# Replacements in a minibinder against isopentenyl-diphosphate Delta-isomerase

A loop methionine, with two binder helices gathered around it, marked the site on the target, isopentenyl-diphosphate Delta-isomerase from Vibrionaceae. All structures and effects described here were model predictions, untested at the bench.

Target sequence: MTEEYVILVDSQGEFQGLQEKMAAHKEGALHLAFSVLLCRNTPSGREYLLQQRAMHKYHSGGLWTNTCCSHPRQHESIEQAGIRRLAEEMGITDVNALTDIGHFCYHATLDNQLFEHELDHVLVADASEICVVPNPEEVMDYRWWKEEDIKQALVSQPELFTAWFSQVFAFAIK

Starting 65-residue minibinder: QRPFSAAELARRGLALIRRYAKTGRQRREGRRLLRAFLRARAQGSPETYRAFRRFMLRMHELALQ

This is the structural model for those sequences.
Amino acid sequence: MTEEYVILVDSQGEFQGLQEKMAAHKEGALHLAFSVLLCRNTPSGREYLLQQRAMHKYHSGGLWTNTCCSHPRQHESIEQAGIRRLAEEMGITDVNALTDIGHFCYHATLDNQLFEHELDHVLVADASEICVVPNPEEVMDYRWWKEEDIKQALVSQPELFTAWFSQVFAFAIK
Amino acid sequence: QRPFSAAELARRGLALIRRYAKTGRQRREGRRLLRAFLRARAQGSPETYRAFRRFMLRMHELALQ
């Protein structure tokens, strides 16, 4: 079976059940999610590893966003899910720990009659010496972006980014 | 300075057209949509967001054909 389920939660993060992923997005049901943002320090400043979503992703294809994001499985910790998706989406196997630095509730109407309604945990790690081998079914490009370039682009070129990225980034730079 | 110049956005957009358009008609349509975005961007137009998303949605459709 290729069905994917998400963990439904209430506004306080309490378990409410499981629902098939597409059904949850059609109904706008609040569910648990995570966004990973890897960073590194260089002599010219702090950089973040962003991905460009593959064109055929079910929404937000071709847009730039954090390192990876997805949904934890039942019986999987959010950290375990983040590490798993780093490997699956980005081929990154050199990151052994992620720090959960907080969460926010995110709601958006997507272009294809879908709704995103998530309790989104932001996971970070310093990852200066990693190998990236993106999965072309998920990711069409990646880049280390300077912090200042992200700040500028979110103001001058917001159309290039996913709807949630500005909030994920705001958490990371606190 | 912007992280993506107009030249880089044009190059990336043309690469998407080359990758996903299969016919001359599709390539001409893609180029028309890309130009509309780049013009809106150059003008600072409030239509920039919509123009970019129209181009990207068309590339998405072509990626699924």

That methionine, the target's Met55, lay against binder helices 1 and 3. The binder's opening loop rested on the target's Trp64 and Trp145, and its helices also met the target's acidic Asp111, Asp141 and Glu159. Each round began from the best design so far, and replacements were carried forward only if they improved on it.

## Round 1: F4L and H60Y

The binder's Phe4, in the opening loop, lay against the target's Trp64, Arg143, Trp145 and Leu160. Binder His60, in helix 3, touched target His56 and hydrogen-bonded to the Met55 backbone. Bearing F4L and H60Y, the binder was predicted to bind less strongly than the starting design. The variant could not be placed reliably, and the loss could not be assigned to either replacement.

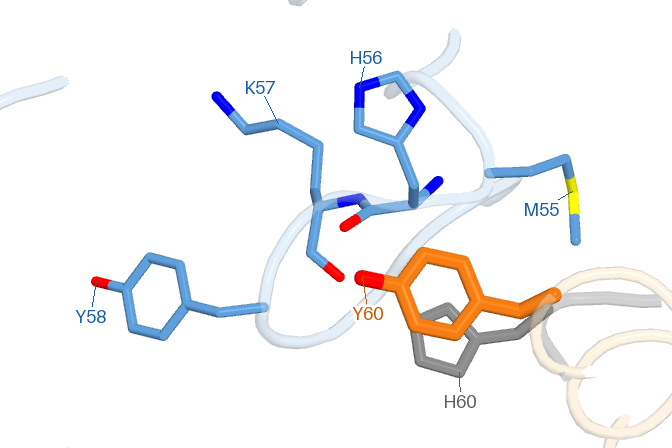
H60Y overlaid on the earlier pose, with the old side chain gray, the new one orange, and target Met55, His56, Lys57 and Tyr58 blue. The close-ups each come from a single predicted structure, whose polar contacts are dashed; some don't hold up in repeat predictions, and the text doesn't count them.

## Round 2: L16W

The binder's Leu16, in helix 1, touched the target's Met55. As far as predicted binding went, L16W was highly beneficial, and it was carried forward.

Trp16 kept that contact and also reached the target's Met140. The broad indole ring probably covered these flexible, nonpolar side chains better than leucine could. Elsewhere, binder Arg53 and His60 gained hydrogen bonds to the target backbone at Glu159 and Lys57, respectively.

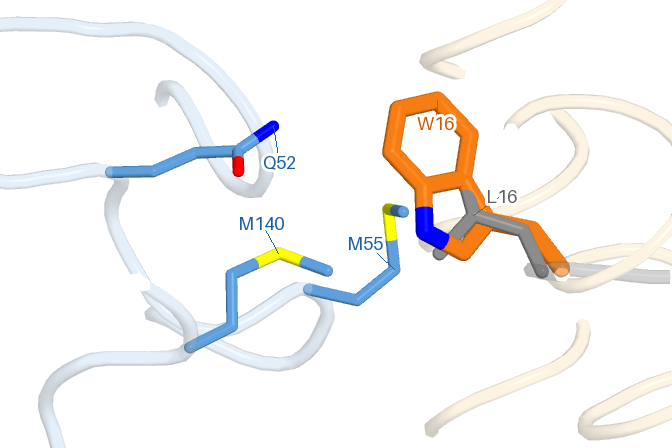
L16W beside target Gln52, Met55 and Met140.

## Round 3: F4D

The binder's Phe4 sat among the target's Trp64, Arg143, Trp145 and Leu160, with a backbone hydrogen bond to Gln157. Variant F4D, modelled against the target, showed a large loss in affinity. No dependable bound structure emerged. Aspartate presumably left this largely hydrophobic patch unfilled while bringing a charge that was costly to bury.

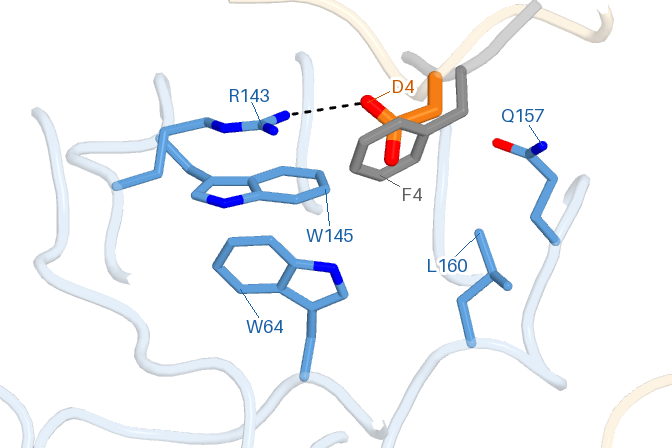
F4D among target Trp64, Arg143, Trp145 and Leu160.

## Round 4: F37Y and H60I

The binder's Phe37, in helix 2, grazed the target's Glu159. Binder His60 touched target His56 and hydrogen-bonded to the backbone of Met55 and Lys57. In silico, F37Y with H60I lowered the expected affinity, and the pair was dropped.

Tyr37 formed a hydrogen bond to Glu159, whereas Ile60 only leaned on Met55. Binder Phe52 gained contact with target Leu63, but binder Tyr49 and Arg53 lost interactions. Isoleucine's side chain cannot form hydrogen bonds, a plausible cost, although this round alone did not separate the replacements.

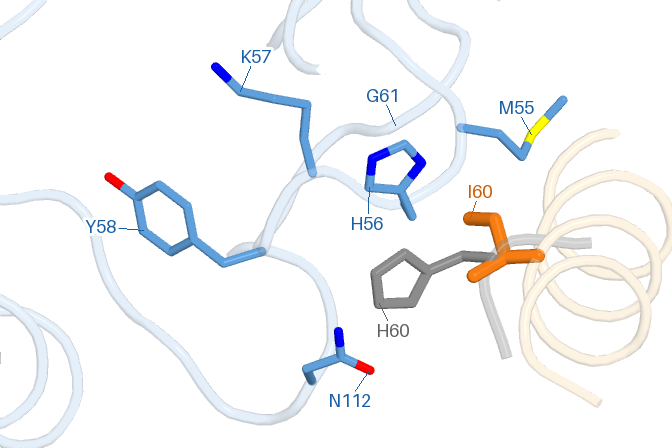
H60I near target Met55, His56 and Lys57.

## Round 5: L64F

The binder's Leu64, at the end of helix 3, rested on the target's His56. When L64F was introduced, the prediction was much looser binding. The variant's position on the target was uncertain. A rigid ring may have fitted poorly, but the contacts did not explain so large a loss.

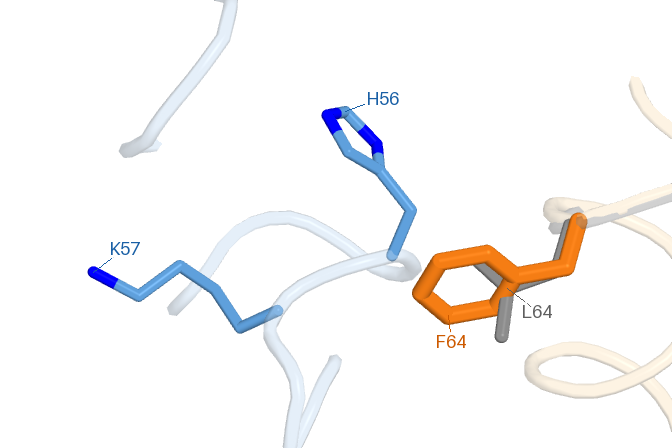
L64F beside target His56 and Lys57.

## Round 6: M59R

The binder's Met59, in helix 3, lay against the target's Met55. The M59R variant's computed affinity sank far below that of the best design so far. Its contacts could not be read with confidence, but a charged group was probably a poor substitute in the nonpolar cover around Met55.

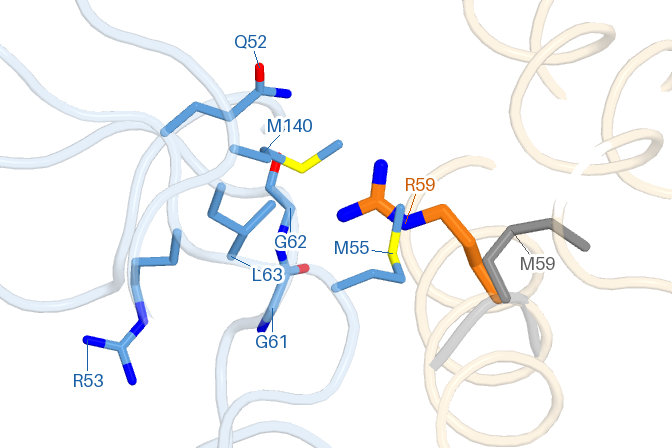
M59R overlaid on the earlier pose, near target Met55, Gly62 and Met140.

## Round 7: R12A

The binder's Arg12, in helix 1, formed a salt bridge with the target's Asp141 while lying near the like-charged Arg143. Bearing R12A, the binder was predicted to bind far less strongly. No trustworthy arrangement was found. The salt bridge was apparently worth more than any relief from repulsion.

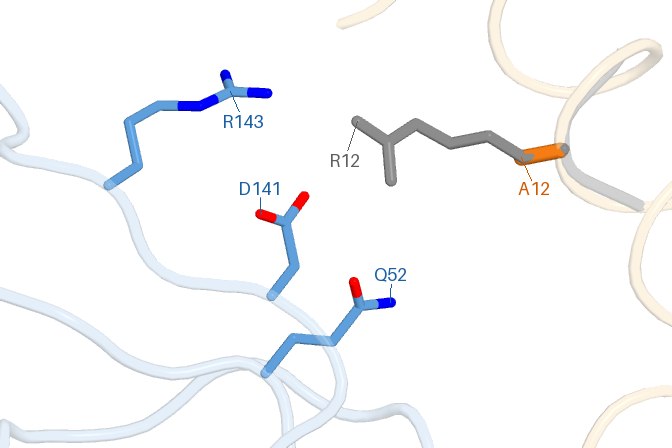
R12A overlaid on the earlier pose, near target Gln52, Asp141 and Arg143.

## Round 8: F37K and M59Y

The binder's Phe37 brushed the target's Glu159, and binder Met59 touched target Met55. For modelled binding, F37K with M59Y was severely detrimental. Lysine might in principle pair with glutamate, but there was no reliable structure to support that. Tyrosine may have crowded Met55, though either replacement could have been responsible.

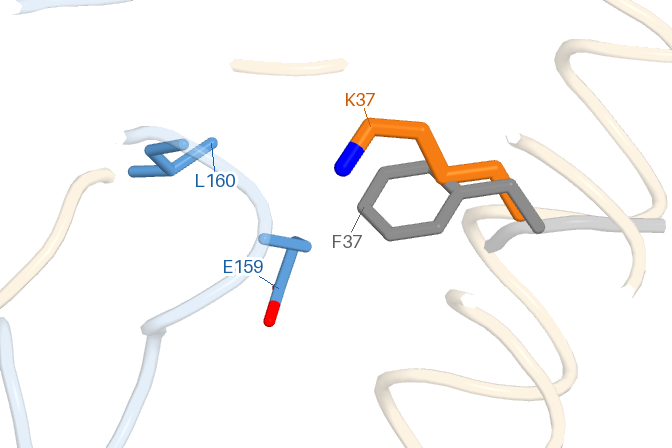
F37K overlaid on the earlier pose, beside target Glu159 and Leu160.

## Round 9: R53L

The binder's Arg53, in helix 3, touched the target's Leu63, formed a salt bridge with Asp111 and hydrogen-bonded to the backbone of Glu159 and Phe161. Variant R53L, assessed against the target, gave a large predicted loss in affinity. Its binding geometry remained unresolved. Leucine could offer nonpolar contact, but probably could not make up for arginine's charge and hydrogen bonds.

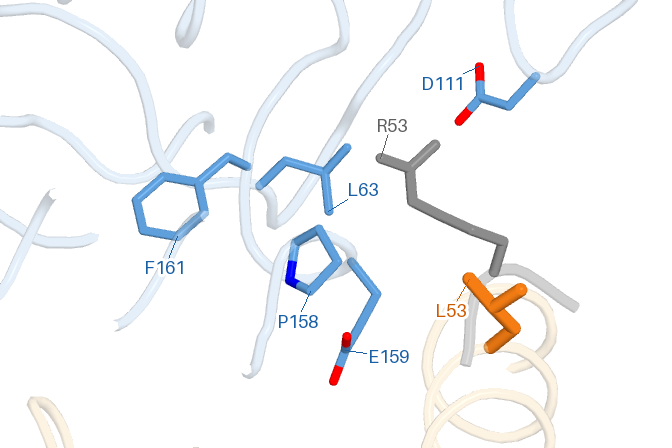
R53L among target Leu63, Asp111, Glu159 and Phe161.

## Round 10: A63I

The binder's Ala63, late in helix 3, sat against the target's Met55 and His56. In silico, A63I sharply lowered the expected affinity. No clear placement resulted. Since a methyl group already reached the target, the larger, branched isoleucine may have pushed the helix away.

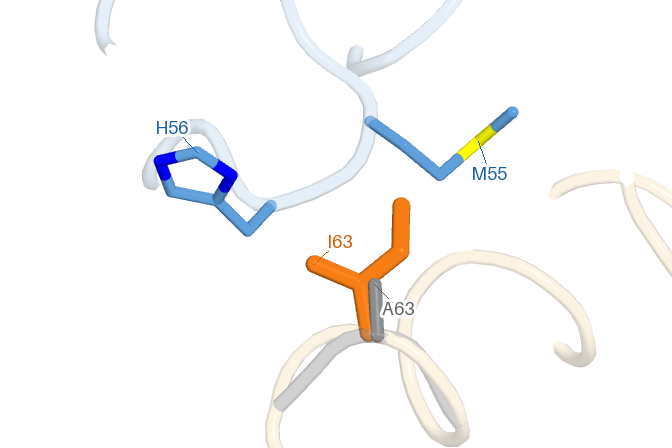
A63I overlaid on the earlier pose, beside target Met55 and His56.

## Round 11: H60M

The binder's His60 held the target backbone at Met55 and Lys57 through hydrogen bonds and leaned on His56. With H60M introduced, much looser binding was predicted. The complex was too uncertain to interpret, but methionine, like isoleucine, lacks a side-chain hydrogen-bond donor, which this loop seemed to favor.

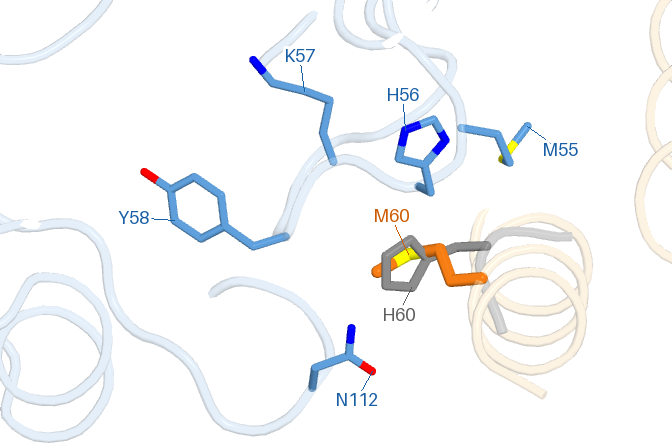
H60M near target Met55, His56 and Lys57.

## Round 12: Q1L and R53H

The binder's Gln1, at the tip of the opening loop, made a backbone hydrogen bond to the target's Gln152. Binder Arg53 engaged target Leu63, Asp111, Glu159 and Phe161. With Q1L and R53H, computed affinity fell far below that of the best design so far. No bound arrangement was convincing. Histidine, shorter and mostly neutral, probably could not stand in for arginine, although the effect of Q1L was not isolated.

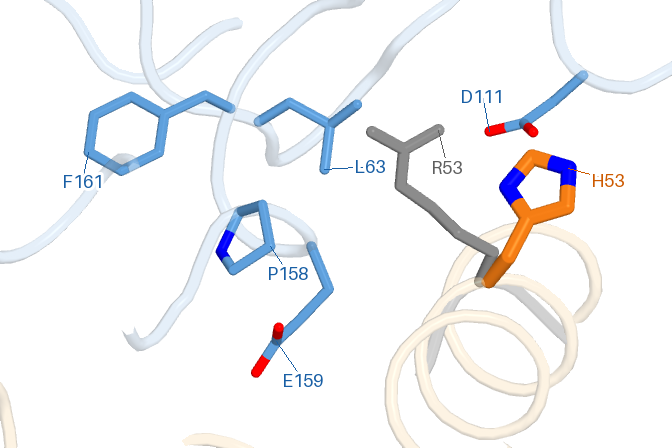
R53H overlaid on the earlier pose, among target Leu63, Asp111, Glu159 and Phe161.

## Round 13: H60Y

The binder's His60, which met the target loop from Met55 to Lys57, again became tyrosine, this time alone. Bearing H60Y, the binder was expected to bind far less strongly. The new contacts were indeterminate. Tyrosine can donate a hydrogen bond, so the result suggested that histidine's size and donor position mattered too.

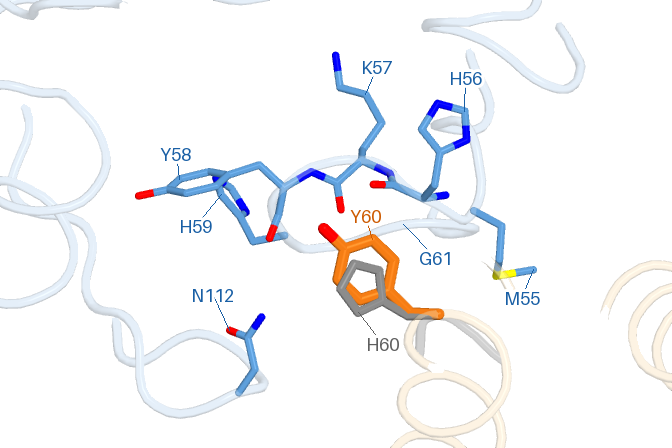
H60Y overlaid on the earlier pose, near target Met55, His56, Lys57 and Asn112.

## Round 14: F52R

The binder's Phe52, in helix 3, lay across the target's Glu159 and Leu160. As far as predicted binding went, F52R was strongly detrimental. The variant found no well-defined position. Despite the nearby acid, this spot probably depended on nonpolar packing against Leu160.

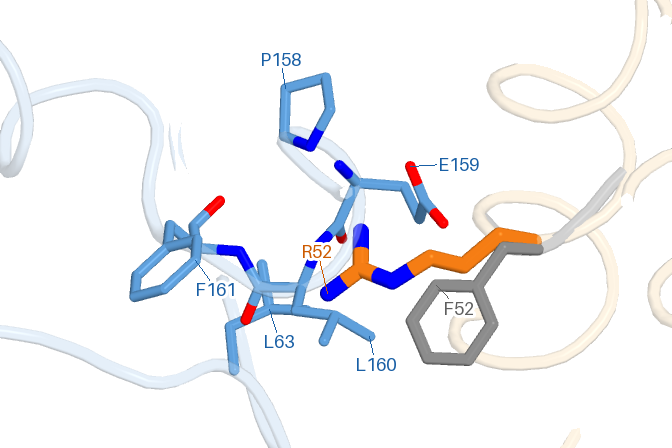
F52R overlaid on the earlier pose, near target Leu63, Glu159 and Leu160.

## Round 15: T48E

The binder's Thr48, in helix 3, made only glancing contact with the target's Glu159. Variant T48E, modelled against the target, suffered a large loss in affinity. Repulsion between the glutamates was a reasonable explanation, though no dependable structure confirmed it.

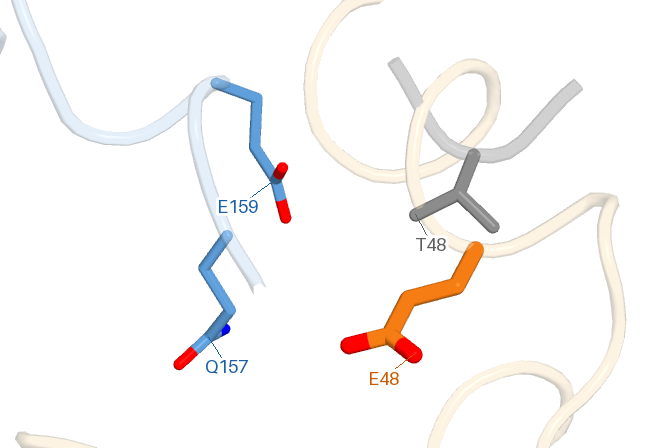
T48E beside target Gln157 and Glu159.

## Round 16: F37Y

The binder's Phe37, just within reach of the target's Glu159, became tyrosine with no accompanying replacement. In silico, F37Y raised the expected affinity, and it joined L16W in the best design so far.

Tyr37 settled against Glu159 and hydrogen-bonded to it. The added hydroxyl probably gave the acid a partner while preserving the ring. This result also pointed to H60I as the liability in round 4.

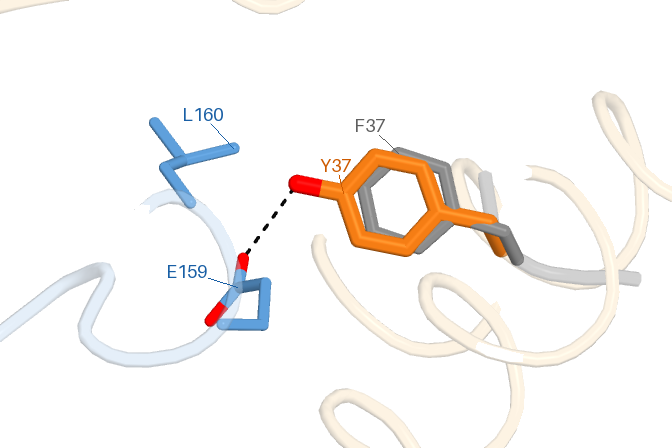
F37Y beside target Glu159 and Leu160.

## Round 17: R53V

In the updated design, the binder's Arg53 hydrogen-bonded to the target backbone at Glu159 and Phe161. Introducing R53V led to looser predicted binding, so arginine stayed.

Val53 made no consistent contact with the target. Binder Phe52 gained target Leu63, while binder Tyr49 lost target Pro158. Like leucine and histidine, valine seemed to lack the reach and polar interactions of arginine.

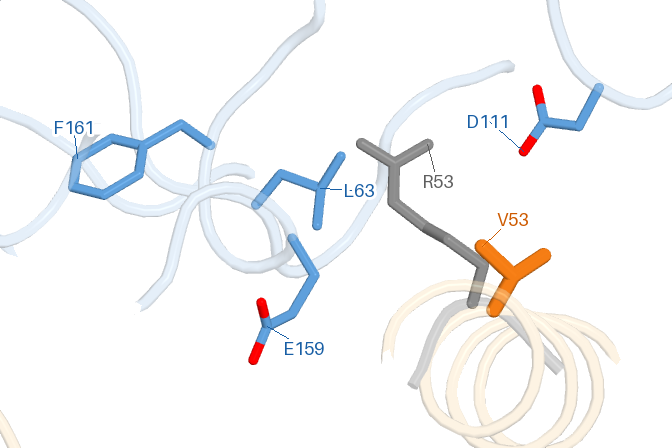
R53V with target Leu63, Asp111, Glu159 and Phe161.

## Round 18: R41K and M56R

The binder's Arg41, in helix 2, skimmed the target's Gln157, and binder Met56, in helix 3, lay on target Met55 and Gly62. With R41K and M56R, computed affinity rose far above that of the best design so far, and both were kept.

Lys41 lay against the target's Glu159, formed a salt bridge with it and hydrogen-bonded to the Ser156 backbone. Arg56 formed a salt bridge with the target's Asp111, touched Gly61 and Leu63, and hydrogen-bonded to the Gly61 backbone. Binder Trp16 also gained target Gly62, while binder Pro3 and Tyr49 lost target Gln152 and Pro158, respectively. Well-placed positive charges probably drove the gain, but neither replacement could be credited alone.

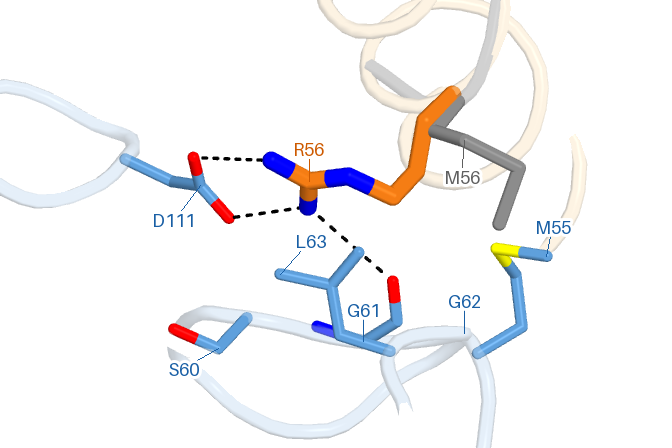
M56R among target Met55, Gly61, Gly62, Leu63 and Asp111.

## Round 19: L64Q

The binder's Leu64 still rested on the target's His56. Bearing L64Q, the binder was predicted to bind with about the same strength, and leucine was retained.

Gln64 traded that packing for a hydrogen bond to the His56 backbone, apparently an even exchange. Together with round 5, this suggested that the position accepted a flexible polar side chain more readily than a bulky ring.

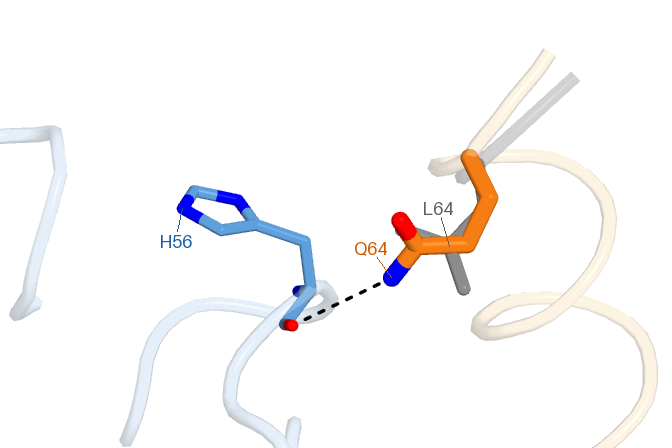
L64Q beside target His56.

## The overall best design

The best design carried L16W, F37Y, R41K and M56R. Its interface was modelled with confidence, and its predicted binding ranked far above that of the starting design.

Final sequence: QRPFSAAELARRGLAWIRRYAKTGRQRREGRRLLRAYLRAKAQGSPETYRAFRRFRLRMHELALQ

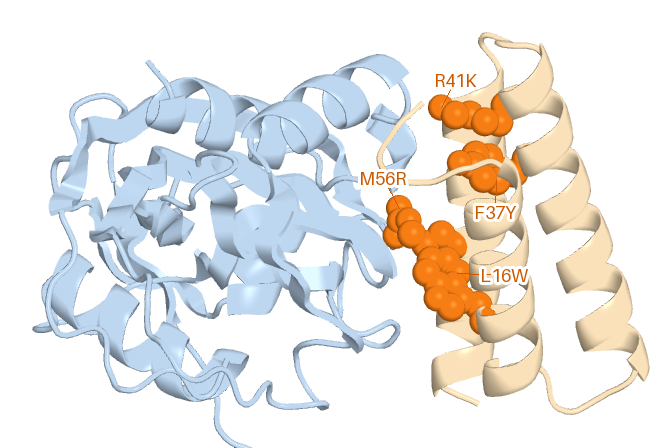
The whole final complex, with the target pale blue, the binder pale orange and side chains that differ from the start as orange spheres.

## What the target wanted from a binder

The predictions favored nonpolar cover for the target's hydrophobic patches. Around the target's Met55, that meant a broad ring at binder position 16, methionine at 59 and a small residue at 63. Across the target's Trp64, Trp145 and Leu160, it meant the binder's aromatic Phe4, with Phe52 also covering Leu160.

They also favored a partner for each acid: binder Arg12 for target Asp141, binder Arg53 and Arg56 for target Asp111, and binder Tyr37 and Lys41 for target Glu159. Lys41 and Arg56 were assessed only together. At binder position 60, histidine, with its hydrogen bonding to the target backbone, was preferred to every alternative tried.

The predictions disfavored charge at binder positions 4, 52 and 59, an acid at 48, shorter side chains at 12 and 53, and added bulk at 63 and 64. Positive charge appeared useful where it could reach a target acid and the hydrophobic patches stayed covered.